# Mutating a nanobody against an archaeal DUF309 protein

The target is a DUF309 domain-containing protein from Archaea.

Target sequence: MTDIGNLWSNAILEHNKDEYFEAHELFEDIWLELDDRNEKDIVQTLAQADALAVHLETGNLAAAKRLMRQLPELSQKFPKEYRNINLVEFKLWLTQMISIVPDVDNILQISNIKPPKLLNCRKK

Starting nanobody, numbered sequentially rather than by an antibody scheme: QVQLVETGGGLVQPGGSLRLSCTASGFTISKYEMNWVRQAPGKGLEWLSSIRPTLGRITYADSVKGRFTISRDNAKNTLYLQMNSLQPDDTAVYFCARLLIVNGEVYPMYWGQGTQVTVSS

The two are predicted to dock like this:
Amino acid sequence: MTDIGNLWSNAILEHNKDEYFEAHELFEDIWLELDDRNEKDIVQTLAQADALAVHLETGNLAAAKRLMRQLPELSQKFPKEYRNINLVEFKLWLTQMISIVPDVDNILQISNIKPPKLLNCRKK
Amino acid sequence: QVQLVETGGGLVQPGGSLRLSCTASGFTISKYEMNWVRQAPGKGLEWLSSIRPTLGRITYADSVKGRFTISRDNAKNTLYLQMNSLQPDDTAVYFCARLLIVNGEVYPMYWGQGTQVTVSS
């Protein structure tokens, strides 16, 4: 049985190293292991947001726009925190991208807008 | 820095077998989904098989299920495709690849030069 905690730690590490493709694959593996629909939706949002980051890096504007078919709905349910990771800045970034990407004509206008780091919630 | 190098292709008669190898450098294949794809002359890219890092989840396209077997050797950082019962329409360039798959859409992220497999009498 795969340890979701290890997958989660590795996905966060890869995301924070700007390895968005690798992070996307790890979030998909977590998605496959989860049973809870709400948790699956959170992880799906992370996976698709990192796929968006990949498309921005590779210059694939059409693919970025196609993600806007599902990301707005996924973003509405996205929480401020999950598994001790603060998601507030990530949600703000995602909301910004959902607002901008549909209307962009040239990928270079947005290719430098990276998702924020995924950081632990503050401890007492 | 990521490299994938496919080898083991060649000419084989119908009904024959080949084993393809794909050696990876710059990343650890056991941590990520690995795929085999092929491109026949004048055709688009066809996905064949995947092996996922955890649980060893393996999937096959219907066209090759039962004839092809994906495997890996983590110590050698190498992916394999055992191909049995080869037929002329298996003739193609074969690639190992890391693919971004989102909402059913496939985007090759890393793949090698490919290895030619020709099935002919």
């Amino acid at each position: 049985m795969t340890d979701i905690g290890n997958l989660w730690s590795n996905a966060i590490l890869e995301h924070n190293k700007d390895e968005y493709f690798e992070a996307h694959e790890l979030f998909e593996d977590i998605w496959l292991e989860l049973d809870d629909r709400n948790e699956k939706d959170i992880v799906q949002t992370l996976a698709q947001a990192d796929a968006l980051a990949v498309h921005l890096e590779t210059g694939n504007l059409a693919a970025a726009k196609r993600l806007m078919r599902q990301l707005p709905e996924l973003s509405q349910k996205f929480p401020k925190e999950y598994r001790n990771i603060n998601l507030v800045e990530f949600k703000l970034w995602l909301t910004q991208m959902i607002s901008i990407v549909p209307d962009v004509d040239n990928i270079l206008q947005i290719s430098n807008i990276k998702p924020p780091k995924l950081l632990n919630c503050r401890k007492k | 820095q990521v490299q994938l190098v496919e080898t083991g292709g060649g000419l084989v008669q119908p009904g024959g077998s080949l084993r393809l190898s794909c050696t990876a450098s710059g990343f650890t294949i056991s941590k990520y989904e690995m795929n085999w794809v092929r491109q026949a002359p004048g055709k688009g890219l066809e996905w064949l098989s995947s092996i996922r890092p955890t649980l060893g989840r393996i999937t096959y396209a219907d066209s090759v299920k039962g004839r092809f077997t994906i495997s890996r050797d983590n110590a050698k950082n190498t992916l394999y495709l055992q191909m049995n019962s080869l037929q002329p329409d298996d003739t193609a360039v074969y690639f190992c690849a890391r693919l971004l798959i989102v909402n059913g859409e496939v985007y090759p992220m890393y793949w090698g030069q490919g290895t030619q497999v020709t099935v002919s009498s």

All structures and binding changes here are computed predictions, and none has been confirmed by measurement.

## 1. N103I

Predicted affinity for the target drops sharply after N103I. In the starting design, our first parent sequence, this CDR3 asparagine hydrogen-bonds to target Q48 and rests against Q70. Isoleucine's side chain cannot make that bond, which may explain the loss, although the variant cannot be placed reliably on the target.

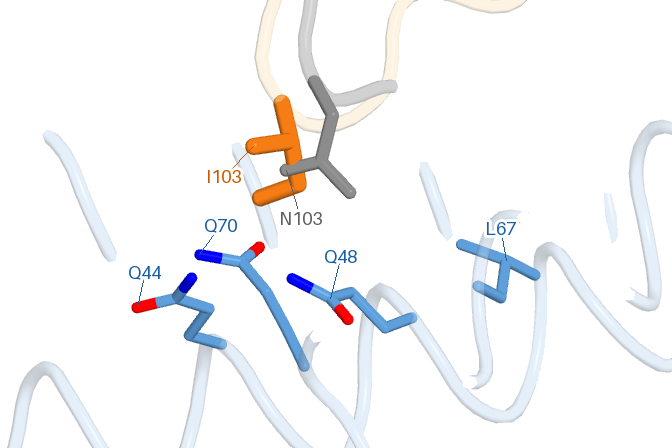
N103I beside target Q44, Q48, L67 and Q70, with the old side chain gray, the new one orange and target residues blue. These views use one predicted model apiece and draw its polar contacts as dashes; the text counts only contacts that most of the models share.

## 2. L55I and I101V

Swap in L55I and I101V, and the nanobody is predicted to be a much weaker binder, with no clear binding orientation. In the parent, CDR2's L55 only grazes target M1, T2 and E33, while CDR3's I101 brushes target H24 and E28. Such light contacts do not explain the loss, and neither mutation is kept.

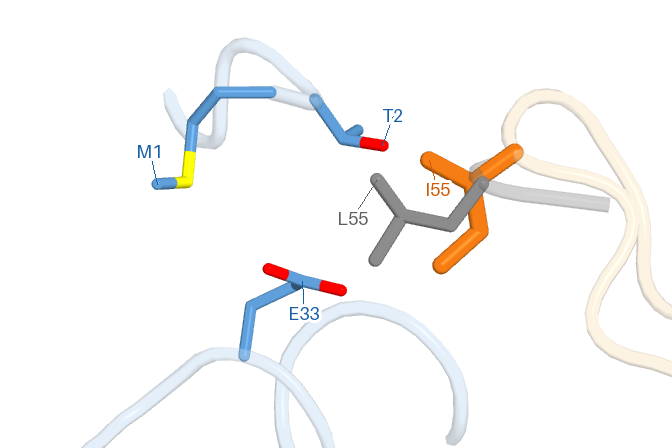
L55I overlaid on the parent's pose, near target M1, T2 and E33.

## 3. R52K

The short version for R52K: binding is expected to worsen. This CDR2 arginine forms a salt bridge with target D29 and lies against L32, whereas lysine hardly reaches either. The charge is the same, so arginine's length and broad tip probably matter. Elsewhere, binder N103 gains a hydrogen bond to target Q70, and binder R98 loses its salt bridge to target E25.

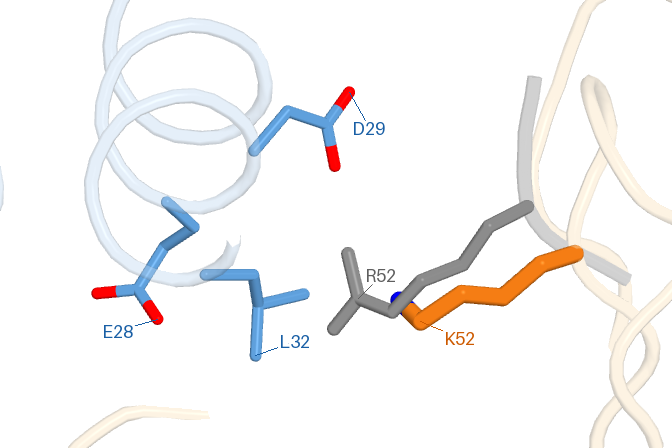
R52K with target E28, D29 and L32.

## 4. Y32K

With Y32K, the nanobody is predicted to bind more tightly. The CDR1 tyrosine simply leans on target E22, while lysine forms a salt bridge with it. Pairing that acid with a positive charge seems to outweigh the loss of the bridge between binder R98 and target E25. This variant becomes the parent sequence.

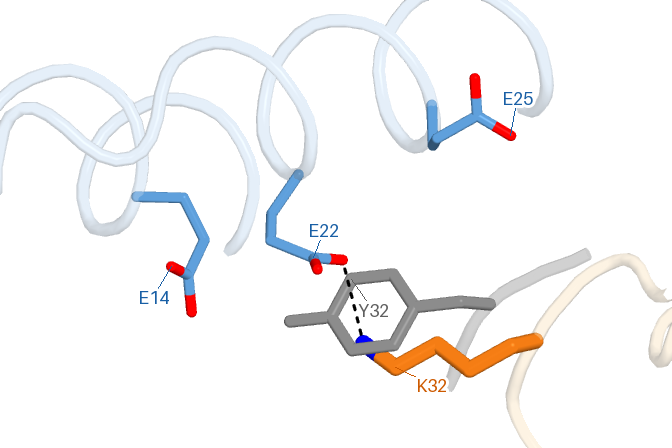
Y32K with target E14, E22 and E25.

## 5. L100Y

Computed affinity falls steeply after L100Y. This CDR3 leucine nestles among target F21, H24, A51 and V54, a largely nonpolar helical patch. The variant has no dependable bound structure, but a plausible reading is that tyrosine's rigid ring and polar hydroxyl do not fit where leucine does.

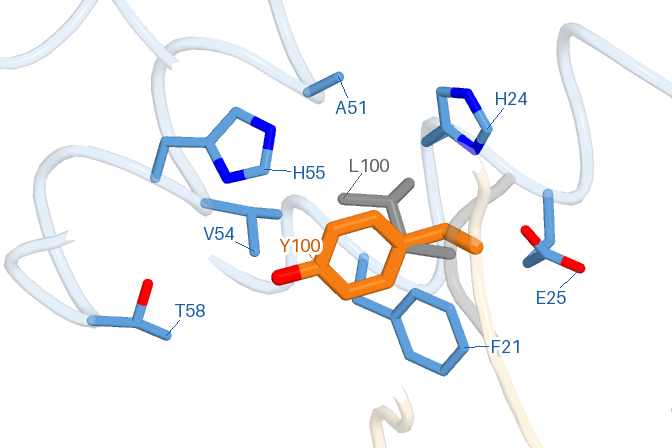
L100Y overlaid on the parent's pose, among target F21, H24, E25, A51, V54, H55 and T58.

## 6. K32R and L99W

Swap in K32R and L99W, and modelled binding ends up far weaker, with no settled position on the target. Binder K32 had the salt bridge to target E22, while L99 in CDR3 only skimmed target F21 and E25. Arginine keeps the charge, which makes tryptophan's bulk a suspect, but the two effects cannot be separated.

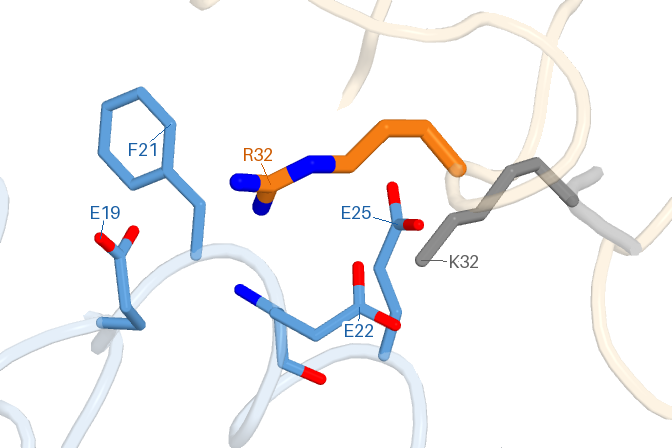
K32R with target E19, F21, E22 and E25.

## 7. M109L

For M109L, the prediction in brief is worse binding. Both methionine and leucine at this CDR3 position sit against target F21 and V54, but binder V102 loses its contact with target H24. Branched leucine may fit less easily than flexible methionine and nudge the rest of the loop.

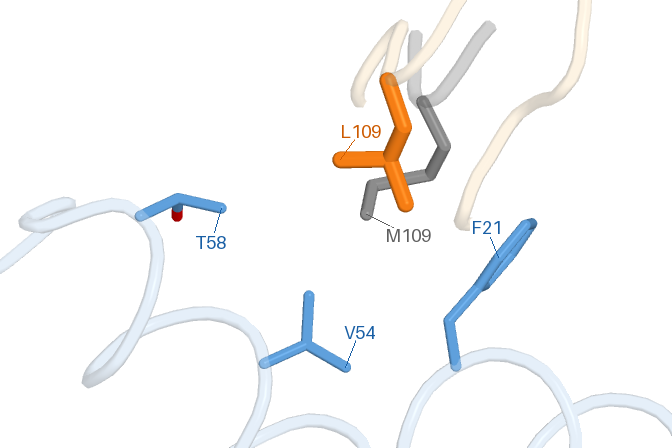
M109L with target F21, V54 and T58.

## 8. R52K and R98Y

With R52K and R98Y, the nanobody is expected to bind far less tightly, and its placement becomes uncertain. In the parent, R52 pairs with target D29, while CDR3's R98 pairs with target E22 and lies against F21. R52K was already unfavorable alone, and removing a positive charge from this acidic neighborhood probably adds to the damage.

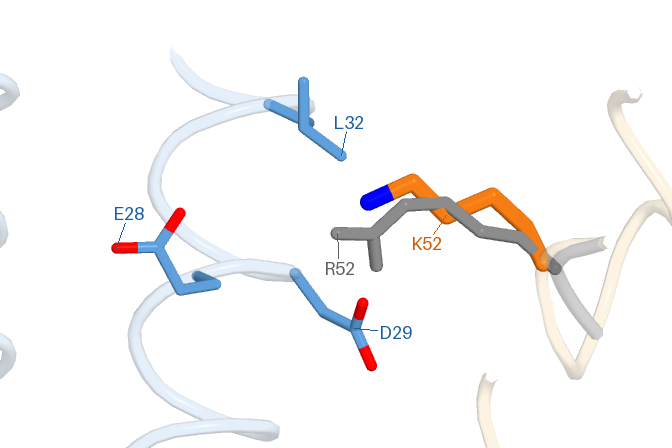
R52K overlaid on the parent's pose, near target E28, D29 and L32.

## 9. I101T

Predicted affinity is essentially unchanged after I101T. Isoleucine and the smaller, more polar threonine both just brush target H24, so this CDR3 side chain seems to contribute little directly. The parent sequence keeps I101.

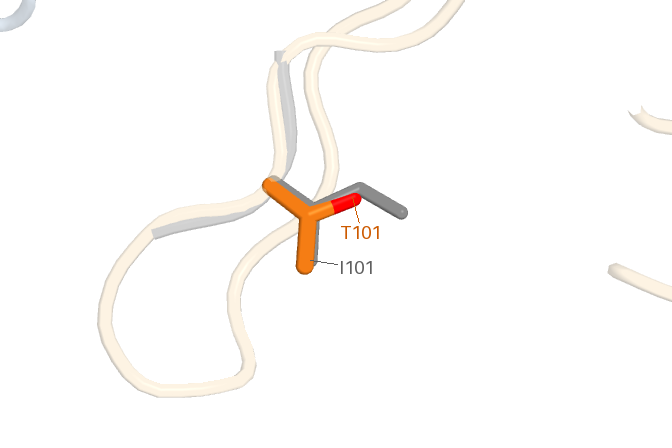
I101T, with no target residue close enough to draw.

## 10. L55I

Swap in L55I alone, and the nanobody is predicted to bind much like the parent sequence, which stays as it is. Either side chain makes only glancing contact with target E33. That points to I101V or the pairing as the trouble in variant 2, although the parent has since changed and position 101 tolerates threonine.

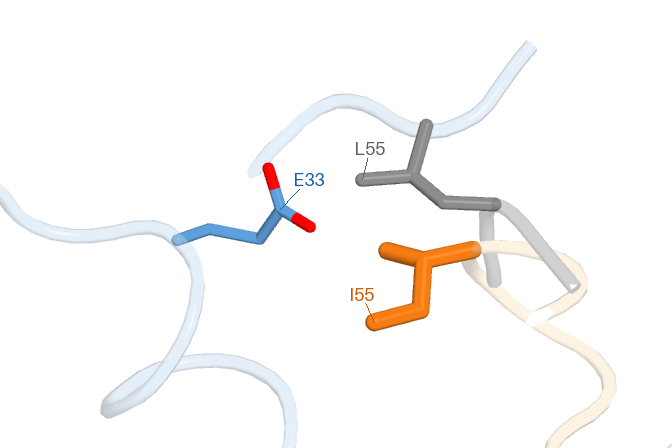
L55I beside target E33.

## 11. T54V and Y107F

The short version for T54V with Y107F: better predicted binding. In CDR2, T54 hardly meets target T2 and E33, while the similarly sized, nonpolar valine settles against T2. In CDR3, F107 keeps the ring's contacts with target H55 and A63 but gives up the hydrogen bond to R66. Binder R98 also regains its bridge to target E25. Either mutation could be responsible, and both join the parent sequence.

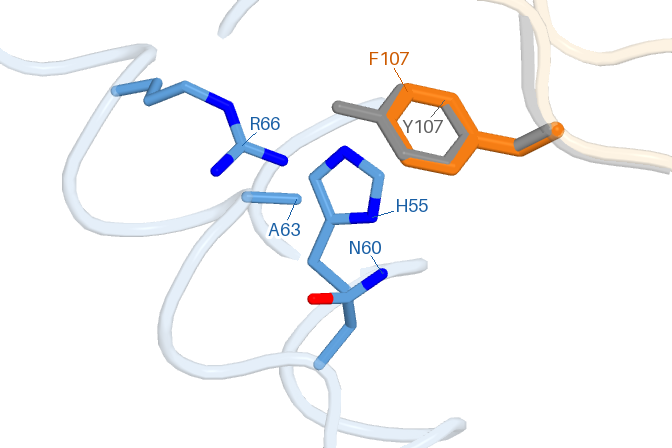
Y107F with target H55, N60, A63 and R66.

## 12. E33V

With E33V in CDR1, the modelled nanobody binds more tightly. The binder's glutamate sat close to target E25, putting two negative charges together. Valine keeps the backbone hydrogen bond to E25 and adds packing against it. Relief of charge repulsion is a likely reason for the gain, and the mutation is carried forward.

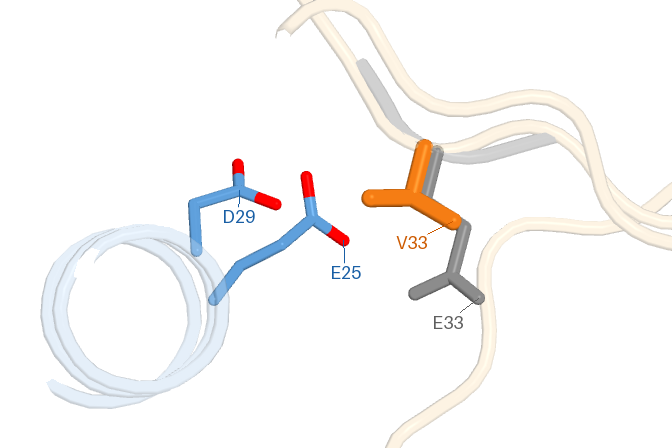
Binder mutation E33V with target E25 and D29.

## 13. V54Y and I101L

Computed affinity is reduced after V54Y and I101L. In the current parent, binder V54 rests on target L7, D29 and E33. Tyrosine keeps those contacts, reaches target D3 and hydrogen-bonds to the backbone of T2, while binder R57 gains contact with target L32. Binder residue 101 still only grazes target H24. The added contacts do not explain the decline, and neither mutation can be singled out.

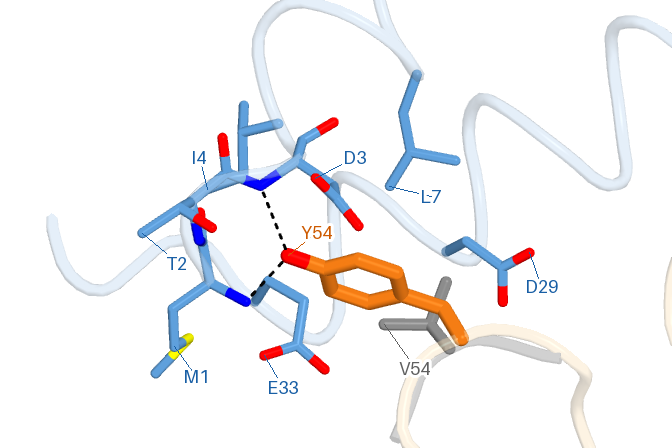
Binder mutation V54Y with target M1, T2, D3, I4, L7, D29 and E33.

## 14. R52H

Swap in R52H, and the prediction is a much weaker binder. Histidine, shorter and mostly uncharged, loses the salt bridge to target D29 and scarcely reaches L32. Binder V33 also loses its hydrogen bond and packing with target E25, and binder V54 comes off target E33. Together with R52K, this suggests that arginine helps seat the surrounding loops.

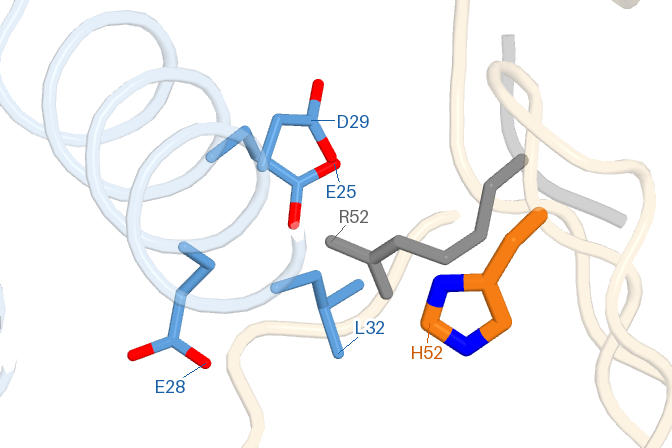
R52H with target E25, E28, D29 and L32.

## 15. Y110D

For Y110D, the computed verdict is worse binding. This CDR3 tyrosine lies against target F21, whereas aspartate finds no lasting partner. Binder V33 and R98 also lose their interactions with target E25. Giving up an aromatic contact and bringing negative charge toward an acidic surface could both contribute.

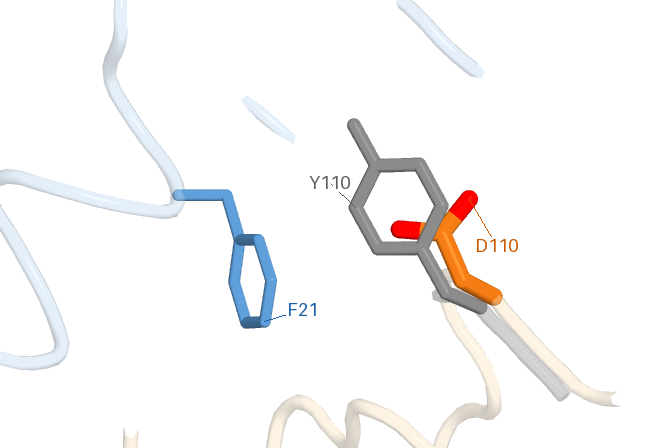
Y110D beside target F21.

## 16. F107Y

With F107Y, the nanobody is expected to bind about as tightly as before. The restored hydroxyl hydrogen-bonds to target R66 again, and the ring stays on target H55 and A63. The extra bond seems to add little, perhaps because water is an equally good partner. The tie also hints that T54V drove the gain in variant 11. The parent keeps F107.

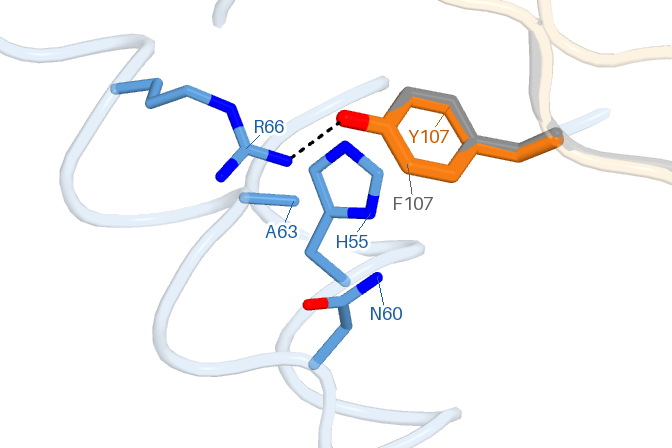
F107Y with target H55, N60, A63 and R66.

## 17. V33Y

Modelled affinity is greatly reduced after V33Y. Valine's backbone hydrogen bond and packing with target E25 give way to a faint contact. Binder V54 and R57 lose their hold on target E33, and binder R98 loses its bridge to target E25. Tyrosine is uncharged like valine, so its bulk is probably what pries this region apart.

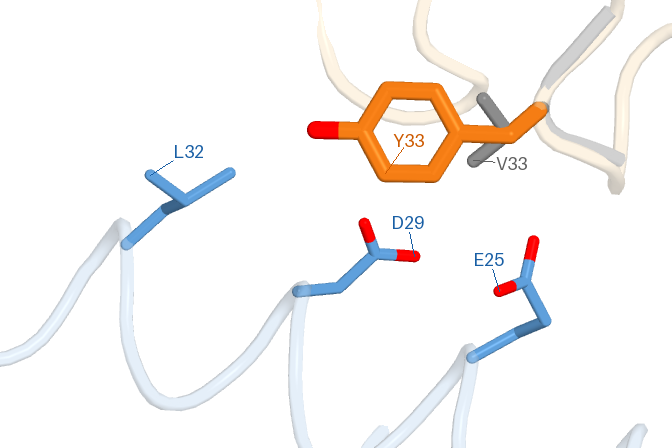
V33Y with target E25, D29 and L32.

## 18. L55D

Swap in L55D, and predicted binding ends up far weaker, with no trustworthy arrangement of the complex. Binder L55 only skims target E33, and isoleucine was tolerated here. Aspartate, however, would put a negative charge near that glutamate, so repulsion may matter even where contact is slight.

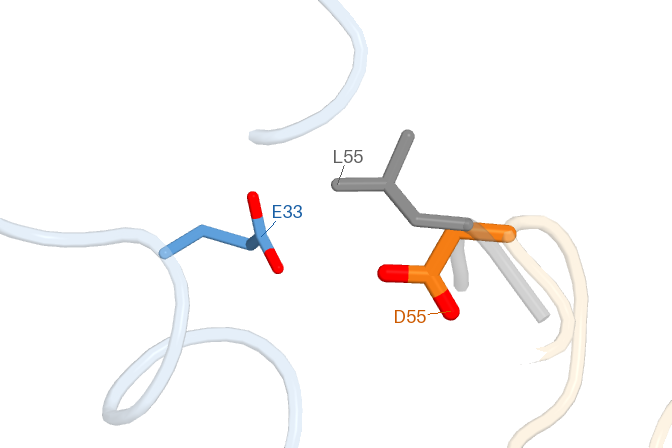
L55D overlaid on the parent's pose, beside target E33.

## What this target wants from a binder

The best design overall is variant 12, which carries Y32K, E33V, T54V and Y107F. It is predicted to bind far better than the starting nanobody, with a confidently modelled interface.

Final sequence: QVQLVETGGGLVQPGGSLRLSCTASGFTISKKVMNWVRQAPGKGLEWLSSIRPVLGRITYADSVKGRFTISRDNAKNTLYLQMNSLQPDDTAVYFCARLLIVNGEVFPMYWGQGTQVTVSS

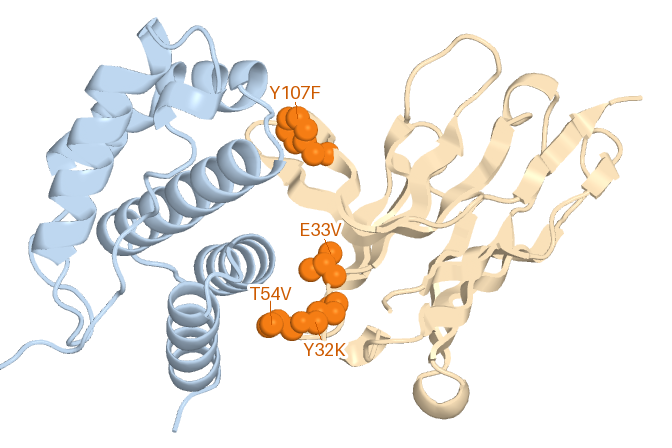
The final complex, with the target pale blue, the binder pale orange and side chains that differ from the start as orange spheres.

Along the target's acidic helical stretch, the predictions favor long, positive side chains. Binder K32 pairs with target E22, binder R98 with target E22 and E25, binder R52 with target D29, and binder R57 with target E33. At position 52, neither lysine nor histidine substitutes for arginine. Among these charges, compact, nonpolar valine suits binder position 33 and probably 54.

In CDR3, the predictions favor closely fitting hydrophobic groups: L100 and M109 against target F21 and V54, Y110 against target F21, and either phenylalanine or tyrosine at 107 against target H55 and A63. They also favor keeping the polar N103 for its hydrogen bond to target Q48. Binder V102 adds packing and binder E105 pairs with target R66, though these two, like R57, were never mutated.

The changes to avoid, by these predictions, are acidic side chains at binder positions 33, 55 and 110, and bulky rings at 33 and 100. Matching the target's charge and shape appears to count for more than simply adding contacts.